# Designing a minibinder for thiamine-phosphate synthase

An aspartate surrounded by leucines, an isoleucine and alanines is the most distinctive residue of this site on thiamine-phosphate synthase. The binder, a 67-residue miniprotein, approaches it with its second and third helices and a C-terminal tail. All structures and outcomes here are computed, so every change in binding is a prediction, not a measurement.

Target sequence: MRTLADRLRLYVIPDPAQGYGRPMAEQARLALEGGAGAIQLRHKEASSRDLYEEALEFRKLCRLHGALFIVNDRLDIALAAGADGVHLGAEDLSVAVVRRLAPKDFIIGATARTPEAAVEAEKTGADYLGVGAVFPTRSKKGTRVIGPEGLREVVQAVSLPCVAIGGITVEGVPEILRTGASGVAVIGAVAGASDIRAATMNFMRKLHVT

Starting binder: MALTEEQIELLAAQGYSEADIEFYNELLSEADSGGGSEEDARHRARLAAFLAAAKNDPEDLKYLLKR

In silico complex, binder last:
């Protein structure tokens, strides 16, 4: 059985704006075929109905590959579609509220940029943290860059699996893993690749060597 | 598991759009008619339980809205 940390080794986030016109479900399929252990559905512009239908597709794909399926923000969609969990940003529902309202086995991810935020998320019941932005990135505007040292400080403050995000390339993976992070999350590095399966395989190769 | 009038009023008071309320109602009514797999029905029941629990703390519904 794969642990949560193992599944989070490579966490791919399809992008509706990238992908050479490929639907997000096709991006997810190709990433899963390339070895991604977790997929996040993040589609801020979608209607609730469209998001629910996408979530059903993602659930099917992730289940076929034994990967985690996480929905960004939308606890209601995550519950209705049978996702494995939800990921919460700093401006979203509090971890404590979601832990109270969600099933007990539901996975709760939280964004943390500082050791203090990480400790609070752990205390209130998060199962994993997304930590970034580690490097400058065009995928999320206005995001503070914390660097590898900022990542290390967060990782050392908690016992939760931490997934590094923001500006991460295949070449940057060894530095990320040296901080103690459990894995990496990528948006554009995979979604923006002409060959998503191959790009995902390259990340997986680097994550397993290190 | 169609939404009750009380649940519809609560969602509207918390700022949910008519489109979202209609979506929830349609989704939960599908379970009542026996549509879909048993697993899908279980997941929709989790949504229904969540909405029912929020009646006890209506401010929780506010957090489902994306700001």
């Amino acid at each position: 059985m794969r642990t949560l940390a193992d599944r989070l080794r490579l966490y791919v986030i399809p992008d509706p704006a990238q992908g050479y016109g490929r639907p997000m479900a096709e991006q997810a399929r190709l990433a899963l075929e390339g070895g991604a252990g977790a997929i996040q559905l993040r589609h801020k512009e979608a209607s609730s109905r469209d998001l629910y239908e996408e979530a059903l597709e993602f659930r099917k794909l992730c289940r076929l590959h034994g990967a985690l399926f996480i929905v960004n923000d939308r606890l209601d969609i995550a519950l209705a579609a049978g996702a494995d969990g939800v990921h919460l940003g700093a401006e979203d529902l509090s971890v404590a509220v979601v832990r109270r309202l969600a099933p007990k086995d539901f996975i709760i991810g939280a964004t943390a940029r500082t050791p203090e935020a990480a400790v609070e998320a752990e205390k209130t019941g998060a199962d994993y943290l997304g930590v970034g932005a580690v490097f400058p990135t065009r995928s999320k505007k206005g995001t503070r860059v914390i660097g590898p040292e900022g990542l290390r400080e967060v990782v050392q403050a908690v016992s939760l699996p931490c997934v590094a995000i923001g500006g991460i390339t295949v070449e940057g993976v060894p530095e990320i893993l040296r901080t103690g992070a459990s894995g990496v999350a990528v948006i554009g590095a995979v979604a923006g690749a002409s060959d998503i399966r191959a790009a995902t395989m390259n990340f997986m190769r680097k994550l397993h060597v290190t | 598991m169609a939404l009750t009038e009380e649940q519809i009023e609560l969602l509207a008071a918390q700022g949910y759009s008519e489109a979202d309320i209609e979506f929830y109602n349609e989704l939960l009514s599908e379970a009542d008619s026996g549509g879909g797999s048993e697993e899908d029905a279980r997941h929709r029941a989790r949504l229904a339980a969540f909405l029912a629990a929020a009646k006890n703390d209506p401010e929780d519904l506010k957090y489902l809205l994306k700001r």

At the start, the binder's Tyr24 hydrogen-bonds to that aspartate, the target's Asp76, while its Phe50 rests against the target's Leu75, Leu79 and Leu101. Mutations are always in the binder, and each variant is built on, and compared with, the best design so far.

## Asp76 and its surroundings

What does Asp57→Asn + Leu61→Phe + Leu64→Met do? It is predicted to improve binding and becomes the best design so far. Phe61 reaches the target's Leu101, where leucine had no steady contact. Met64 stays against the target's Asp76 and adds Leu93, while Asn57 makes no lasting contact. Fuller coverage of exposed leucines may help, though no single mutation can be credited.

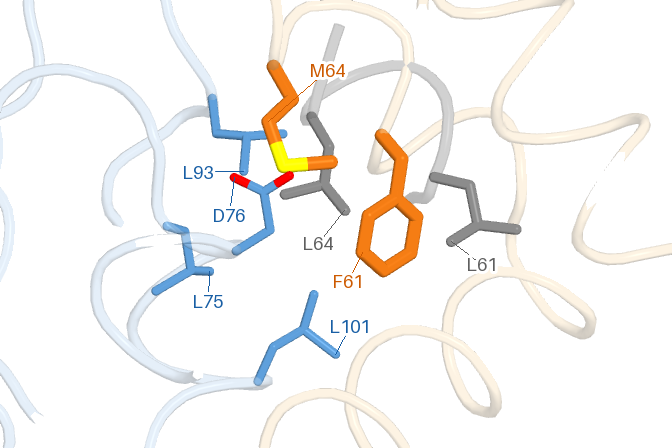
Leu64→Met and Leu61→Phe near the target's Asp76, Leu93 and Leu101, with old side chains gray, new ones orange and target residues blue. Only one of the repeated predictions is pictured each time, with dashes for its possible hydrogen bonds; the text goes by what most predictions agree on, which may be fewer bonds.

How does Asp20→Phe + Leu27→Asn + Phe50→Leu fare? It is far less likely to bind, by the model, and is dropped. No reliable pose emerges. Asp20 had hydrogen-bonded to the target's Ser48, Leu27 had touched Tyr52, and Phe50 had covered the leucine patch. Any of these could be the costly change.

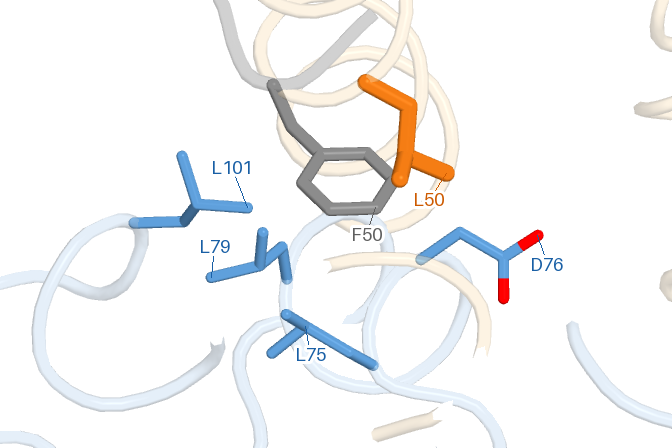
Phe50→Leu, overlaid on the earlier pose, near the target's Leu75, Leu79 and Leu101.

And Tyr24→Asn + Asp40→Arg + Phe61→Arg? This too is a much poorer predicted binder, and its placement is uncertain. It gives up the tyrosine that hydrogen-bonded to the target's Arg74 and Asp76, and the ring against Leu101. It also puts a positive charge where Asp40 paired with the target's Arg59, which could cause repulsion.

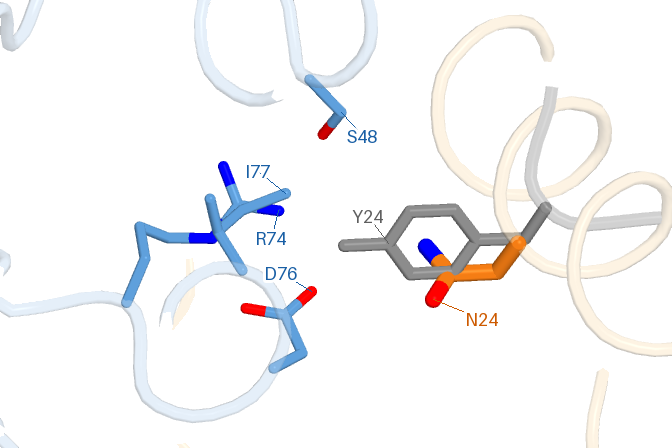
Tyr24→Asn near the target's Arg74, Asp76 and Ile77.

What comes of Arg46→Phe + Asp60→Phe + Arg67→Ser? The set is predicted to be very damaging and is discarded. The pose shifts: Phe46 meets the target's Asp76, Leu79 and Ala80 instead of Pro103, and Ser67 touches Arg74. Phe60 finds the target's leucines but forfeits a salt bridge to Arg100. The added hydrophobic contact apparently does not compensate for the rearrangement.

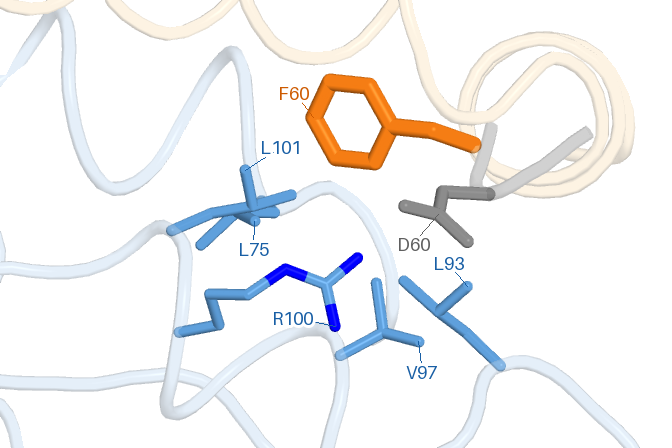
Asp60→Phe near the target's Leu75, Leu93, Arg100 and Leu101.

Where does Tyr24→Ile + Glu39→Tyr + Leu65→Gly lead? It is computed to be unfavorable and is not kept. Ile24 only grazes the target's Asp76 and has no hydroxyl to offer it. Tyr39 replaces a salt bridge to the target's Arg63 with a hydrogen bond, and Gly65 nearly loses touch with Arg74. All three changes plausibly weaken the fit.

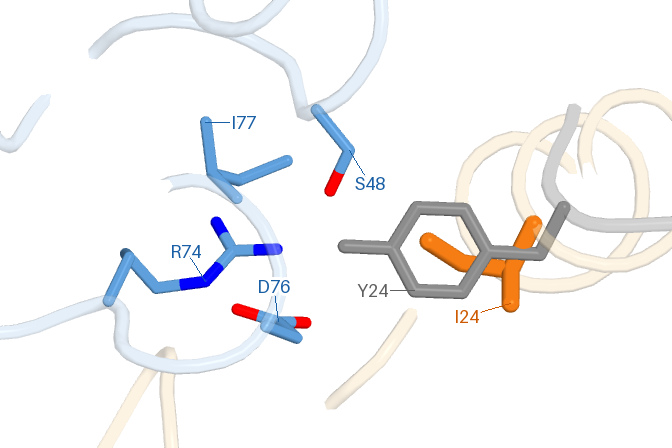
Tyr24→Ile near the target's Arg74, Asp76 and Ile77.

What about Asp20→Glu + Glu39→Val + Met64→Lys? It is predicted to impair binding severely and is set aside. Glu20 keeps a hydrogen bond to the target's Ser48 and gains a salt bridge to Arg74. However, Val39 cannot pair with the target's Arg63, and Lys64 leaves Asp76 and Leu93, merely brushing Asp73. Placing lysine near aspartates does not guarantee a salt bridge.

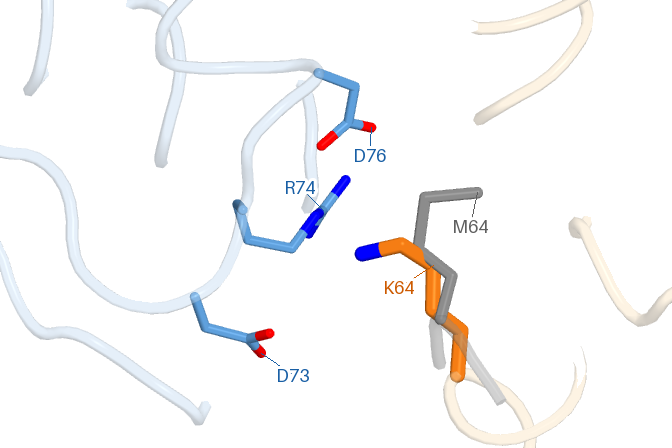
Met64→Lys, with the old binder overlaid on the new pose, near the target's Asp73, Arg74 and Asp76.

## The binder's second and third helices

What happens with Leu27→Thr alone? It is predicted to be tolerated, with no clear gain, so leucine stays. Threonine still lies against the target's Tyr52, suggesting that a smaller side chain can serve at this spot on helix 2.

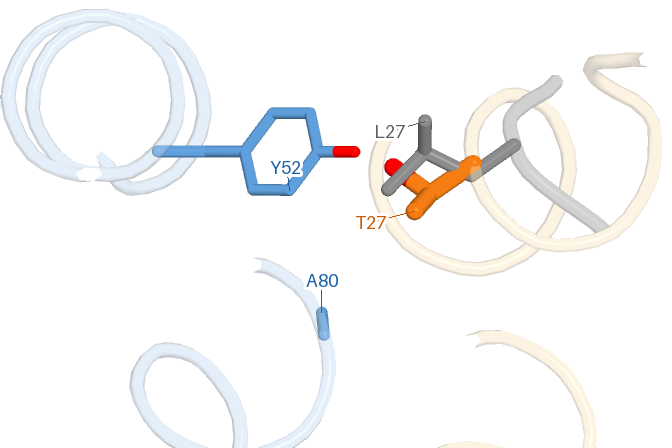
Leu27→Thr near the target's Tyr52 and Ala80.

And Lys55→Val alone? It is predicted to be strongly advantageous and is carried forward. Neither residue, on helix 3, makes steady contact with the target. Elsewhere, the binder's Phe23 gains the target's Ile77, Arg46 gains Leu79, and Ala53 gains Leu101. Two of those contacts also appeared with Leu27→Thr, so they do not readily explain the result.

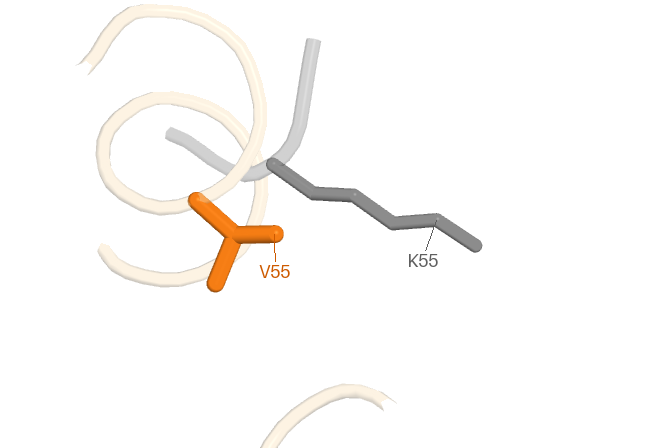
Lys55→Val, with no target residue close enough to be drawn.

How does His43→Asn + Arg44→Phe + Arg46→Tyr compare? It is a better predicted binder and becomes the best design so far. Asn43 keeps contact with the target's Ala80 but lets go of Gly82. Phe44 also settles on Ala80, where arginine only skimmed Tyr52. Tyr46 retains the target's Leu79 and Pro103 and adds Ala102. Rings probably suit this nonpolar surface better than charged arginines.

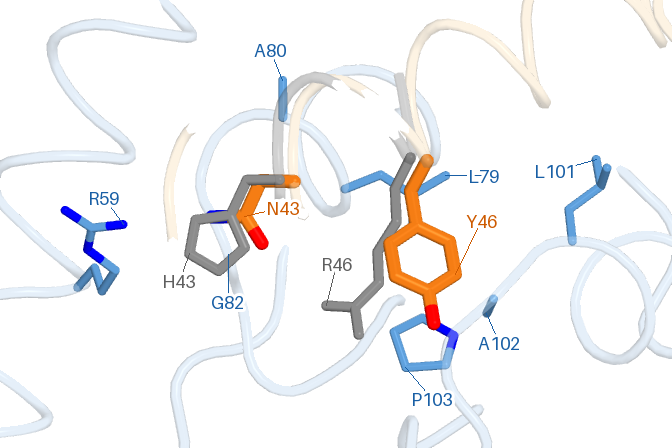
His43→Asn and Arg46→Tyr near the target's Leu79, Ala80, Ala102 and Pro103.

## The binder's loops and the Pro103 edge

What is the effect of Gly35→Asp + Gly36→Val + Met64→Tyr? Predicted binding is about unchanged, and the variant is not adopted. Loop positions 35 and 36 stay clear of the target. Tyr64 keeps methionine's contacts, adds the target's Leu93, and hydrogen-bonds to Asp76 and the nearby backbone. Meanwhile, the binder's Tyr63 loses the target's Asp92 and Leu93, perhaps offsetting the gain.

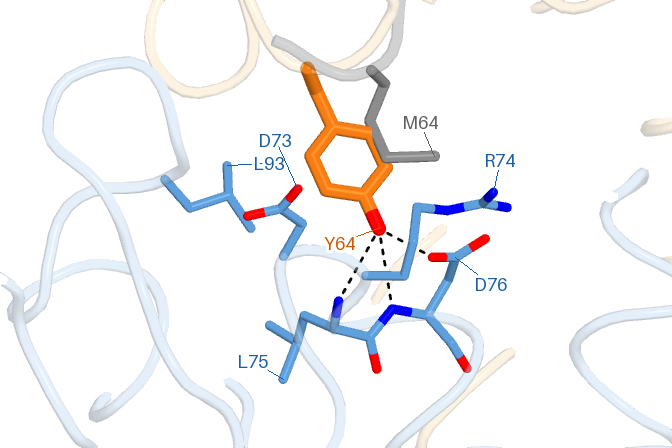
Met64→Tyr near the target's Arg74, Leu75, Asp76 and Leu93.

How does Tyr46→Val do by itself? It is computed to be unfavorable, so tyrosine stays. Valine touches the target's Leu79 and Pro103 but misses Ala102, and the neighboring Leu47 of the binder loses the target's Ala80. A short, branched side chain seems to cover too little of this edge.

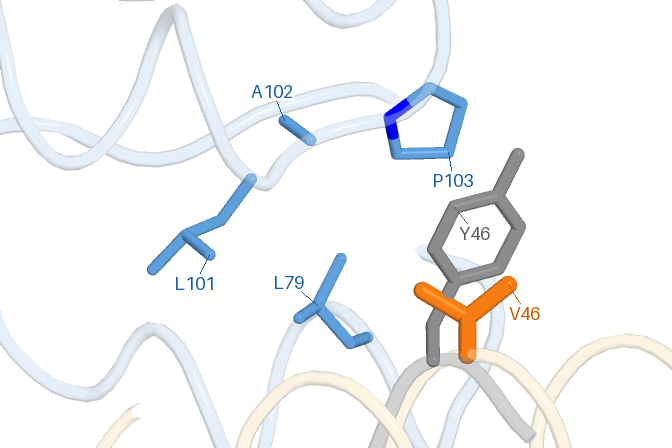
Tyr46→Val near the target's Leu79, Ala102 and Pro103.

What follows from Gly34→Asp + Tyr63→Gly + Met64→Tyr? The combination is predicted to be tolerated but brings no advance and is not kept. Asp34 makes no steady contact. Gly63 gives up the target's Asp92, Leu93 and a hydrogen bond to the Asp73 backbone. Tyr64 again reaches the target's Leu93 and bonds to Asp76, so one tyrosine may stand in for the other.

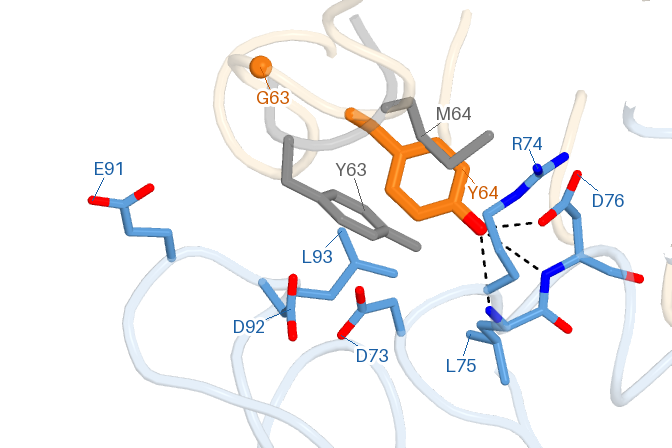
Met64→Tyr and Tyr63→Gly near the target's Asp73, Asp76, Asp92 and Leu93.

## The surface around Leu79

What does Phe44→Tyr + Tyr46→Asp + Phe61→Leu bring? It is less likely to bind, by the model, and is dropped. Tyr44 trades the target's Ala80 for a hydrogen bond to Tyr52. Asp46 loses the target's Ala102 and brings charge against Leu79, while Leu61 no longer reaches Val97. Reduced nonpolar coverage is a plausible common cause.

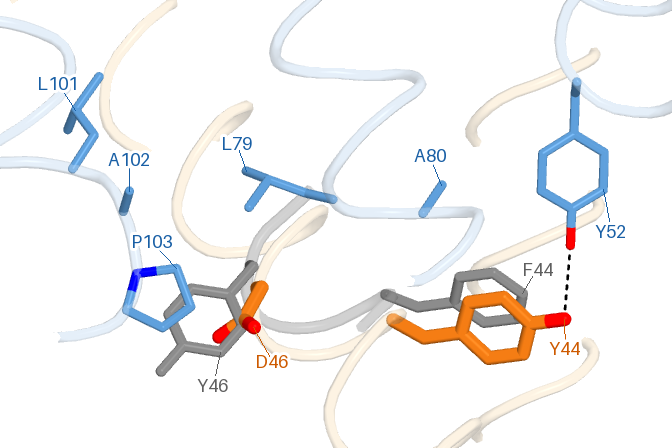
Tyr46→Asp and Phe44→Tyr near the target's Tyr52, Leu79, Ala80 and Ala102.

What if the only mutation is Phe50→Arg? It is predicted to impair binding, and phenylalanine is retained. Arginine touches the target's Asp76 and Leu79 but loses Leu75, and forms no salt bridge with the aspartate. This position appears to need a nonpolar ring more than a complementary charge.

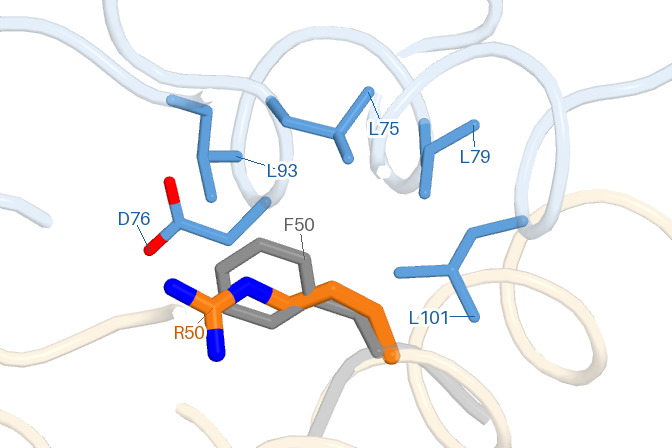
Phe50→Arg near the target's Leu75, Asp76 and Leu79.

How does Phe23→His + Leu27→Phe + Phe50→Tyr turn out? It is a far poorer predicted binder and is discarded. His23 keeps the target's Arg49 and Tyr52 but loses Ser48 and Ile77. The bulkier Phe27 reaches the target's Ala80, which the binder's Leu47 loses. Tyr50 keeps the same partners, though its hydroxyl may sit poorly among leucines. The individual effects cannot be separated.

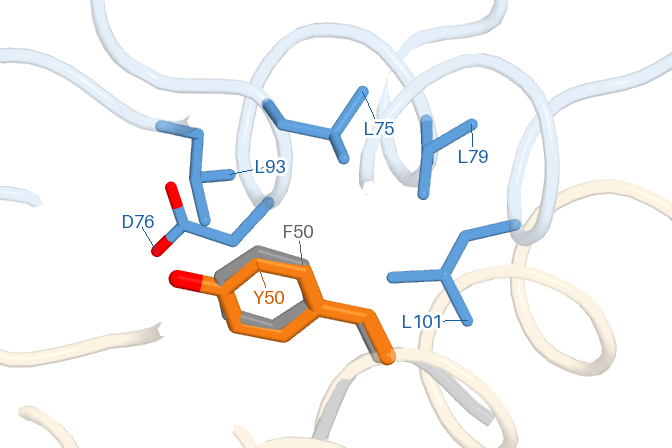
Phe50→Tyr near the target's Leu75, Asp76 and Leu79.

And Tyr46→Ile? It is predicted to be damaging and is not kept. Isoleucine holds only the target's Leu79, losing both Ala102 and Pro103. As with valine, being hydrophobic seems insufficient without the reach of tyrosine.

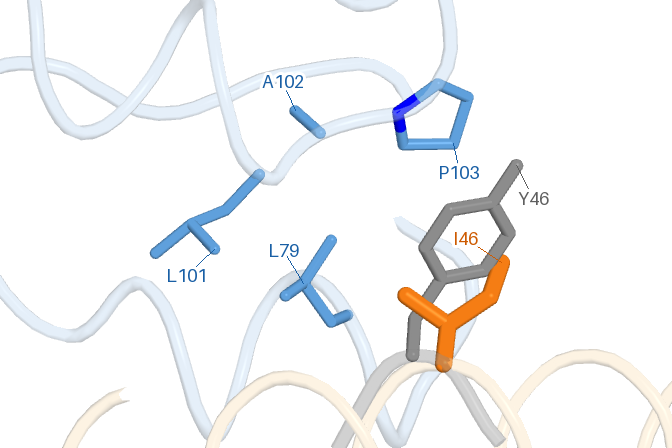
Tyr46→Ile near the target's Leu79, Ala102 and Pro103.

## The whole interface

Which design comes out best? It carries His43→Asn + Arg44→Phe + Arg46→Tyr + Lys55→Val + Asp57→Asn + Leu61→Phe + Leu64→Met. It is a far better predicted binder than the start, with a confidently modelled interface.

Final binder: MALTEEQIELLAAQGYSEADIEFYNELLSEADSGGGSEEDARNFAYLAAFLAAAVNNPEDFKYMLKR

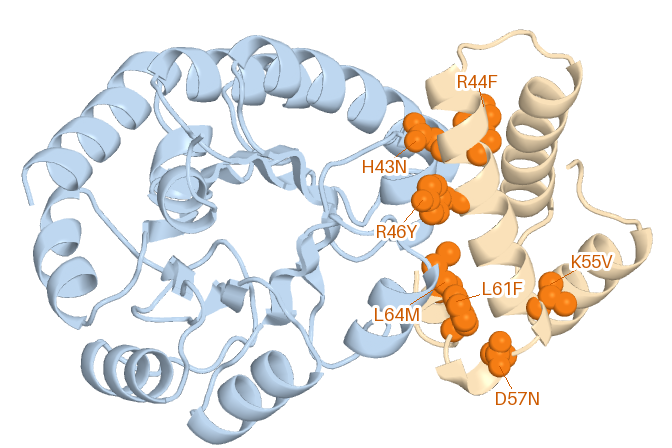
The whole final complex, with the target pale blue, the binder pale orange and side chains that differ from the start as orange spheres.

What does this target want from a binder? The predictions favor broad nonpolar coverage around Asp76. Single mutations support phenylalanine at binder position 50, over the target's Leu75 and Leu79, and tyrosine at 46, spanning Leu79, Ala102 and Pro103. They also favor valine over lysine at 55, for unclear reasons. Evidence from combined mutations supports Phe44 on the target's Ala80, Phe61 on Leu93, Val97 and Leu101, and Phe23 beside Tyr52 and Ile77.

Among polar contacts, the predictions favor keeping the binder's Tyr24 bonded to the target's Asp76, and its acidic Glu39 facing Arg59 and Arg63, though neither is tested alone. Position 27 accepts leucine or threonine, and 64 appears to accept methionine or tyrosine. They argue against short, branched side chains at 46, arginine at 50 and, less certainly, positive charges at 40, 61 and 64.